Side-chain replacements in a minibinder against a putative bacterial zinc protease

The target was a bacterial protein annotated as containing a putative ATP-dependent zinc protease domain, and the sequence used may represent only one domain of it.

Target sequence: MRPAKPPLPTIGWREWTSLPELGISQVKPKIDTGARSSSLHARHIEIFQRDGSDWVRFEVQPVQRRKEPRIVCEAPVLEQRYVKSSSGHTTRRVVIRTTLELAGQSWAIDLTLASRDQMGFRMLLGREAVRGRFLVDPAKSYLQSQRPKRRLKKKQPKGKKPKEE

Starting binder, 66 residues: ERYVTFREAYEEVRRYAERFPEHFRALLEFMERRLEEGLYPKVDEETLRHILETSRRRARALARAQ

Computed backbone of the complex, before any changes:
Amino acid sequence: MRPAKPPLPTIGWREWTSLPELGISQVKPKIDTGARSSSLHARHIEIFQRDGSDWVRFEVQPVQRRKEPRIVCEAPVLEQRYVKSSSGHTTRRVVIRTTLELAGQSWAIDLTLASRDQMGFRMLLGREAVRGRFLVDPAKSYLQSQRPKRRLKKKQPKGKKPKEE
Amino acid sequence: ERYVTFREAYEEVRRYAERFPEHFRALLEFMERRLEEGLYPKVDEETLRHILETSRRRARALARAQ
């Protein structure tokens, strides 16, 4: 039996996270308690058969307002959902299940692949992903996270590289 | 019911990464970071089962493509 449950940690309305099974070391979701489900902005979404089951291939550009890096991902299709827009049109969206790392916790979440971002955010985390794990402070950003360091940081000083260290 | 430990999941993923490094590198690096930081308890059993299940499906598919 576990000890008494500690109070839930608080996260801001946006945080830095990772999706390690997809090879995404940094991505910044908006935490949206007004949405039930979570979504990930993806391009070139293609369903294909692998070993007798549906898989999906897609591309993610995890840094807002940047086209690089471009990360090609593949994952089993968990399900396909029909989503109705405000205009009344129904579209079919692919859902995957993958590991999220946030605020020192890692757990499996369901992500709907979306062809449009959410006001510049590449990912949206809804109530199903965060309920029971965090309180959300709408006045704060990055309360439990810092931007992960990137390997691109090492390339900036290469302009001094006429001589190798 | 036998639970899945982080170390058991890590060892299985490491074996897959030896055979298929391009497909398992990021996951292996994530698990290695958790080991180095001593934070494995923050990956619950349900998530470890998910990681293993998905990894087994991926590895099986890759082996058949050879």

The site on the target comprised helical residues P20 and E21, strand residues R50, W55, P76, R97 to T99, E101 and Q105 to A108, and loop residues G23, D51, G104 and R133. The starting binder faced it with its second and third helices. All structures and effects on binding described here were computational predictions, plausible estimates that were not measured. Each variant was made from, and compared with, the best design so far, called the incumbent.

1. Replacing D with F at position 44, in a binder loop, was expected to reduce affinity sharply. D44 had only grazed target S106 and R133, yet the variant could not be placed reliably on the target. An acidic group near R133 may have mattered more than so light a contact suggested, or the loop may have been unable to accommodate a large aromatic ring. D44 was retained.

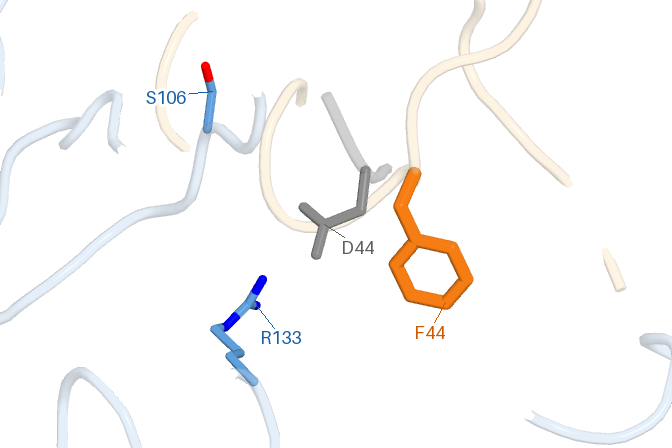
D to F at position 44, overlaid on the earlier design's pose near target S106 and R133, with the old side chain gray, the new one orange and target residues blue. Here and below, any dashes link polar atoms that lie close in one sampled model; a bond that most other predictions lack is treated as absent in the text.

2. The change from R to Y at position 34, in helix 2, was expected to enhance affinity. R34 had formed a salt bridge with target E101 and a hydrogen bond to the backbone of G104. Y34 instead lay against E101 and S106 and hydrogen-bonded to both. A ring that covered surface while presenting a hydroxyl apparently suited this spot better than a flexible positive charge. This variant became the incumbent.

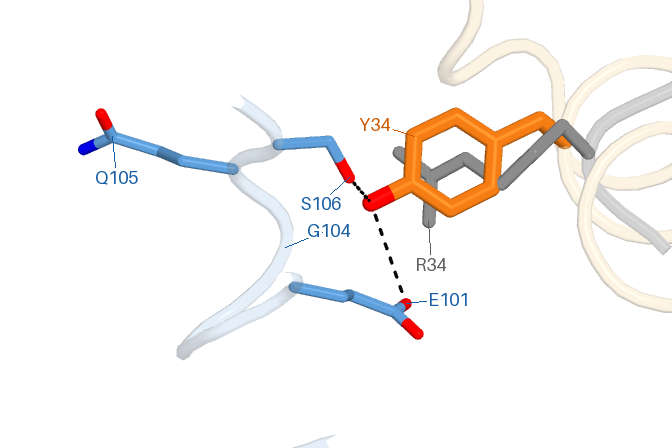
R to Y at position 34, with target E101, G104, Q105 and S106.

3. With F changed to W at position 30, also in helix 2, affinity was expected to fall. F30 had rested against target P20, E101 and S106. W30 still met P20 and S106, reached T99 and hydrogen-bonded to E101. These contacts did not account for the decline, although the larger, rigid indole may have fitted the space less comfortably. The replacement was not kept.

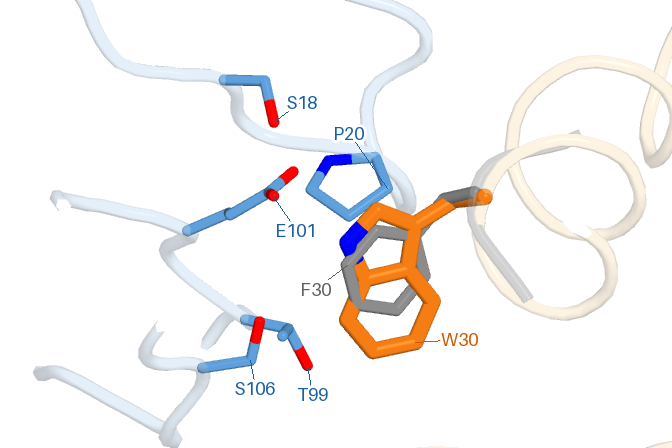
F to W at position 30, with target S18, P20, T99, E101 and S106.

4. A large reduction in affinity was predicted for R to G at position 33. This helix 2 arginine had formed a salt bridge with target E101, and without it no dependable binding arrangement emerged. Glycine removes the charge and also tends to destabilize helices, so either effect could have contributed. The incumbent stood.

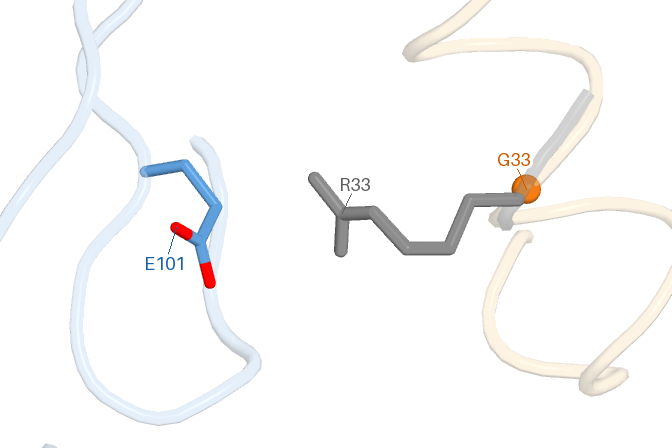
R to G at position 33, with target E101.

5. A second replacement there, R to H at position 33, was expected to reduce affinity. The salt bridge to target E101 disappeared, and H33 made no persistent contact with the target. Histidine is shorter than arginine and mostly uncharged at neutral pH. Together with the glycine result, this suggested that the position needed a long, positively charged side chain, and R33 stayed.

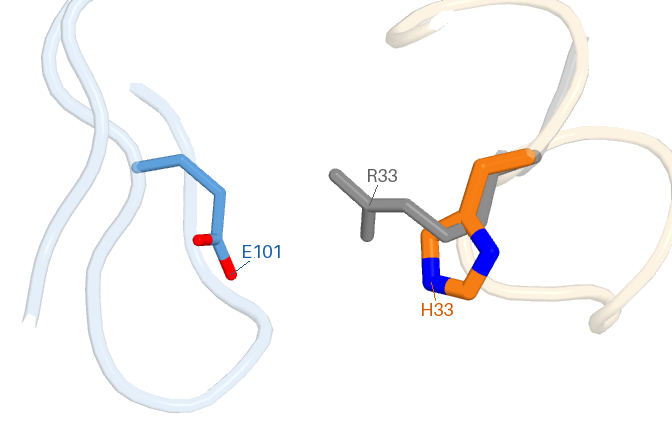
R to H at position 33, with target E101.

6. Exchanging F for M at position 30 was expected to enhance affinity. M30 touched the same target residues as F30, namely P20, E101 and S106, and binder A26 now settled against P20 as well. Methionine is nonpolar but slimmer and more pliable than phenylalanine or tryptophan, which may have let helix 2 seat more closely. M30 joined Y34 in the new incumbent.

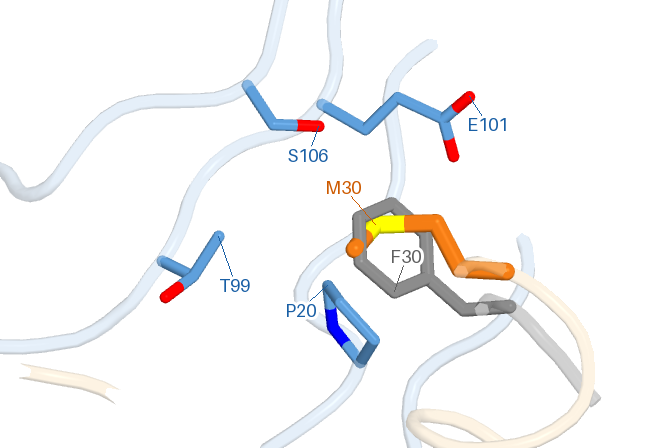
F to M at position 30, with target P20, T99, E101 and S106.

7. Predicted affinity dropped steeply with L to I at position 27, in helix 2. L27 had lain against target P20 and E21, whereas the isoleucine variant had no well-defined position on the target. The two side chains are equal in size, so shape was the likely cause. Isoleucine branches next to the backbone, which restricts its packing and is somewhat less favorable in a helix. L27 was kept.

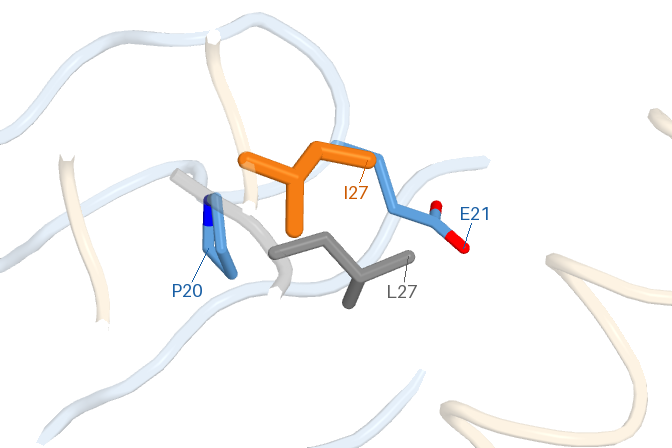
L to I at position 27, with target P20 and E21.

8. For T to N at position 54, in helix 3, the expectation was enhanced affinity. Both residues only brushed target E21 and P76, so their own contacts offered no explanation. The visible difference was one helical turn away, where binder R58 gave up a hydrogen bond to the backbone of target E74, formed one to the backbone of E21 and packed against that residue. The benefit may therefore have been indirect. N54 was carried forward with M30 and Y34.

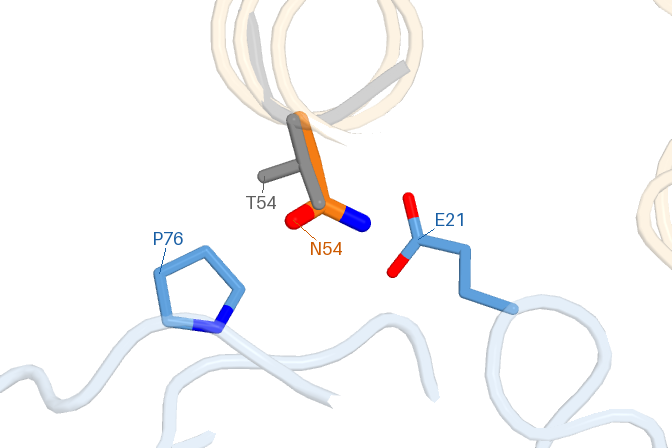
T to N at position 54, with target E21 and P76.

9. The replacement of M with K at position 30 was expected to reduce affinity greatly. M30 had been nestled against target P20, E101 and S106, and with lysine no credible complex was obtained. Lysine is also slim and flexible, but its charge is costly to shield from water, and nearby E101 apparently did not compensate. Across the residues tried, this position seemed to prefer a nonpolar side chain of moderate bulk. M30 remained.

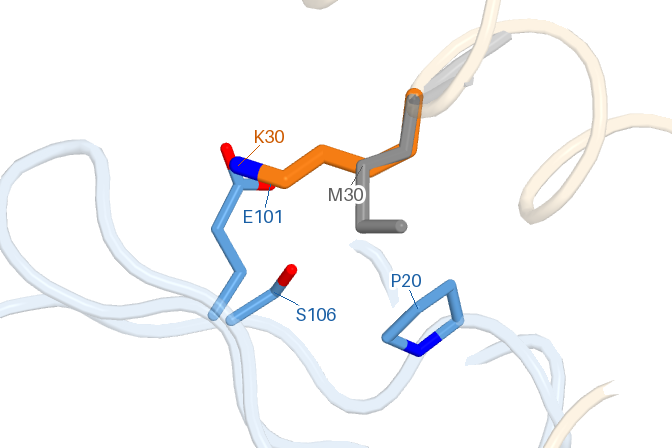
M to K at position 30, overlaid on the earlier design's pose, with target P20, E101 and S106.

10. Changing R to L at position 58, in helix 3, brought a large expected loss of affinity. R58 had hydrogen-bonded to the backbone of target E21 and leaned on E21 and W55, while L58 made only glancing contact with R50. Binder R57 also lost its contact with P76 and A26 gained one with G23, suggesting that the binder had shifted. Leucine presumably lacked both the reach and the hydrogen-bond donors needed here, and it was discarded.

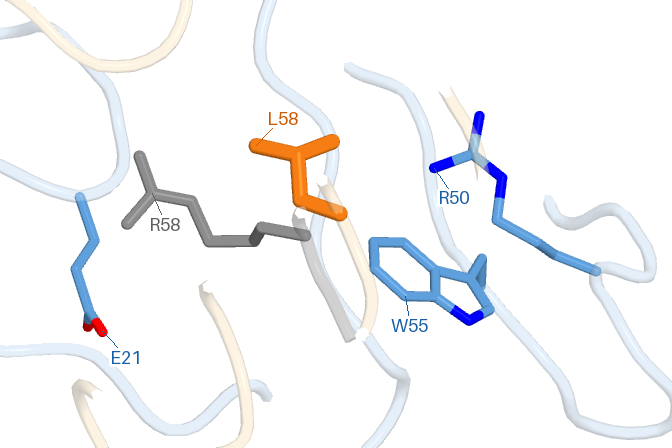
R to L at position 58, with target E21, R50 and W55.

11. Affinity was expected to stay about the same after R to H at position 64, near the end of helix 3. R64 had packed against target D51 and formed a salt bridge with it, and H64 hydrogen-bonded to the same residue. Salt bridges at an exposed edge often contribute little, which may be why a hydrogen bond sufficed. With no clear gain, the incumbent kept R64.

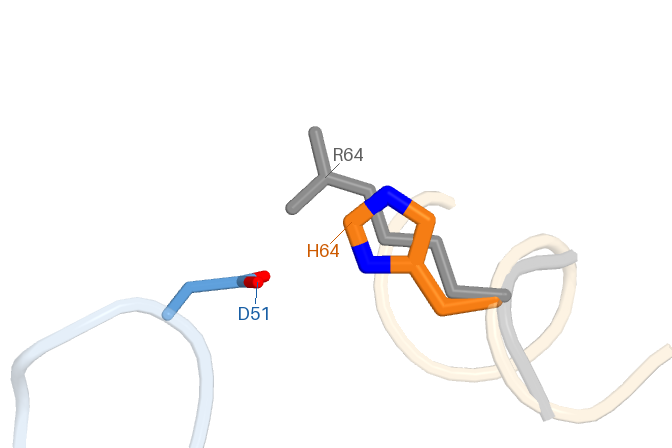
R to H at position 64, with target D51.

12. A to R at position 61, in helix 3, was expected to reduce affinity severely. The methyl group of A61 had sat against target R50 and W55, and the arginine variant found no convincing docking position. A long side chain probably had too little room there, and it would also have brought a positive charge close to that of R50. A61 was retained.

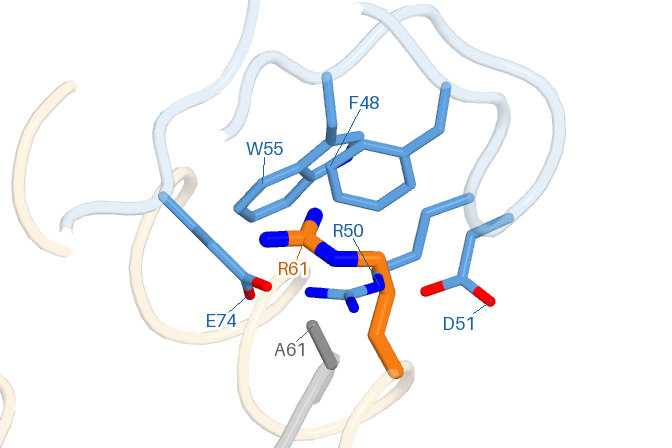
A to R at position 61, overlaid on the earlier design's pose, with target F48, R50, D51, W55 and E74.

13. Much lower affinity was expected from T to D at position 47, in helix 3. T47 had rested on target W107. D47 kept that contact and added a hydrogen bond to the backbone of A108 and a salt bridge with R133, but binder D44 lost the salt bridge it had by then formed with R133. The new ion pair thus came at the expense of an existing one. Placing a carboxylate against tryptophan and near another aspartate may have been costly too. The replacement was dropped.

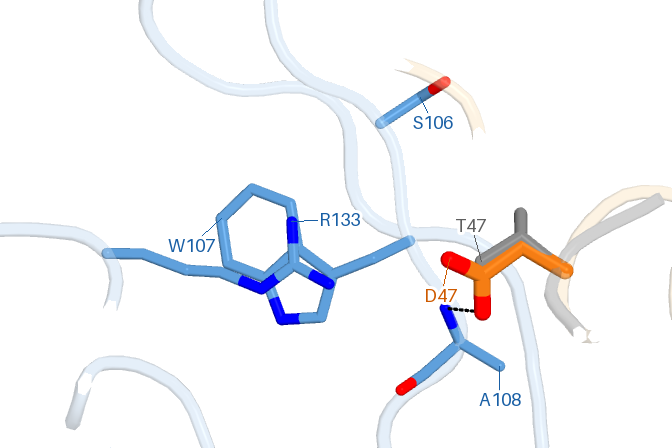
T to D at position 47, with target S106, W107, A108 and R133.

14. Little change in affinity was expected for R to L at position 57, in helix 3. Both side chains lay against target W55 and P76. Arginine had probably served here mainly as a packing surface, a role that leucine could fill without a charge. The incumbent was unchanged.

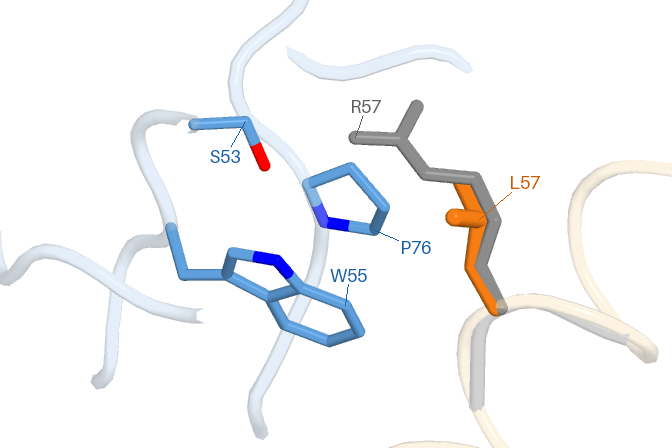
R to L at position 57, with target S53, W55 and P76.

15. Replacing H with E at position 50, in helix 3, was expected to reduce affinity by a wide margin. H50 had hydrogen-bonded to target E21 and fitted against E21, R97, T98 and A108, whereas E50 scarcely reached E21, R97 and A108. Elsewhere, binder A26 and Y34 gained packing with target G23 and G104, respectively, but the salt bridge from D44 to R133 was lost. Loss of the ring and repulsion from E21 probably outweighed any attraction to R97. H50 stayed.

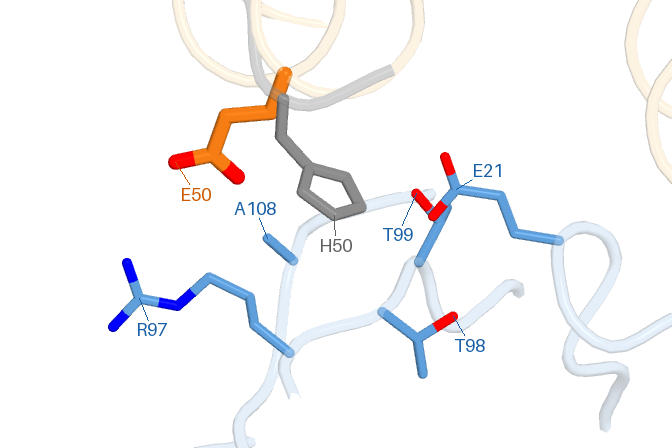
H to E at position 50, with target E21, R97, T98, T99 and A108.

16. With T to V at position 47, a large fall in affinity was predicted. T47 had packed against target W107, and the valine variant yielded no reliable bound structure. Valine has nearly the shape of threonine but carries a methyl in place of the hydroxyl. Considered alongside aspartate, this suggested a need for a small, polar but uncharged residue, although the incumbent's contacts showed no specific role for the hydroxyl. T47 was retained.

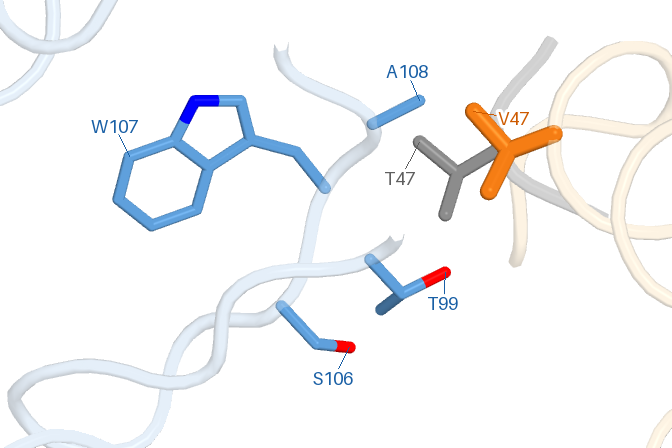
T to V at position 47, overlaid on the earlier design's pose, with target T99, S106, W107 and A108.

The best design overall was variant 8, which carried R to Y at position 34, F to M at position 30 and T to N at position 54. Its interface was modelled with confidence, and it was expected to have much higher affinity than the starting binder.

Final sequence: ERYVTFREAYEEVRRYAERFPEHFRALLEMMERYLEEGLYPKVDEETLRHILENSRRRARALARAQ

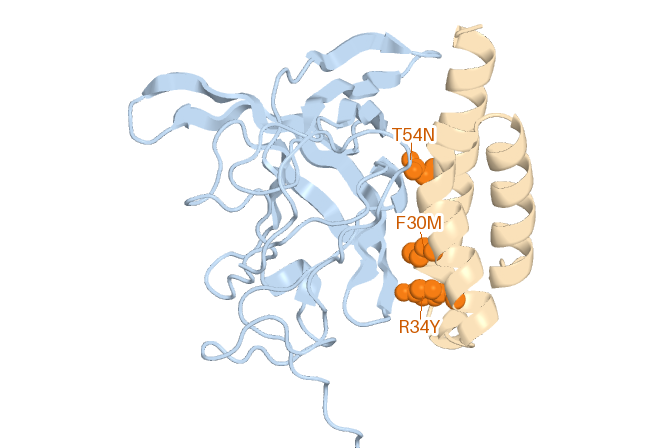
The final complex, with the target pale blue, the binder pale orange and the side chains that differ from the start shown as orange spheres.

On binder helix 2, the predictions favored nonpolar packing around target P20, with leucine at position 27 and pliable methionine at 30. Target E101 was best served by arginine at 33 and tyrosine at 34. In the loop and helix 3, they favored aspartate at 44 near target R133, threonine at 47 against W107, histidine at 50 beside E21, arginine at 58 reaching the E21 backbone, and small alanine at 61 against R50 and W55. Asparagine was preferred to threonine at 54, perhaps indirectly, while 57 tolerated leucine and 64 histidine.

The predictions disfavored extra bulk at 30, 44 and 61, lysine at 30, acidic residues at 47 and 50, and loss of arginine at 33 or 58. Even the conservative changes to isoleucine at 27 and valine at 47 were expected to be costly, and added polar contacts did not by themselves mean higher predicted affinity.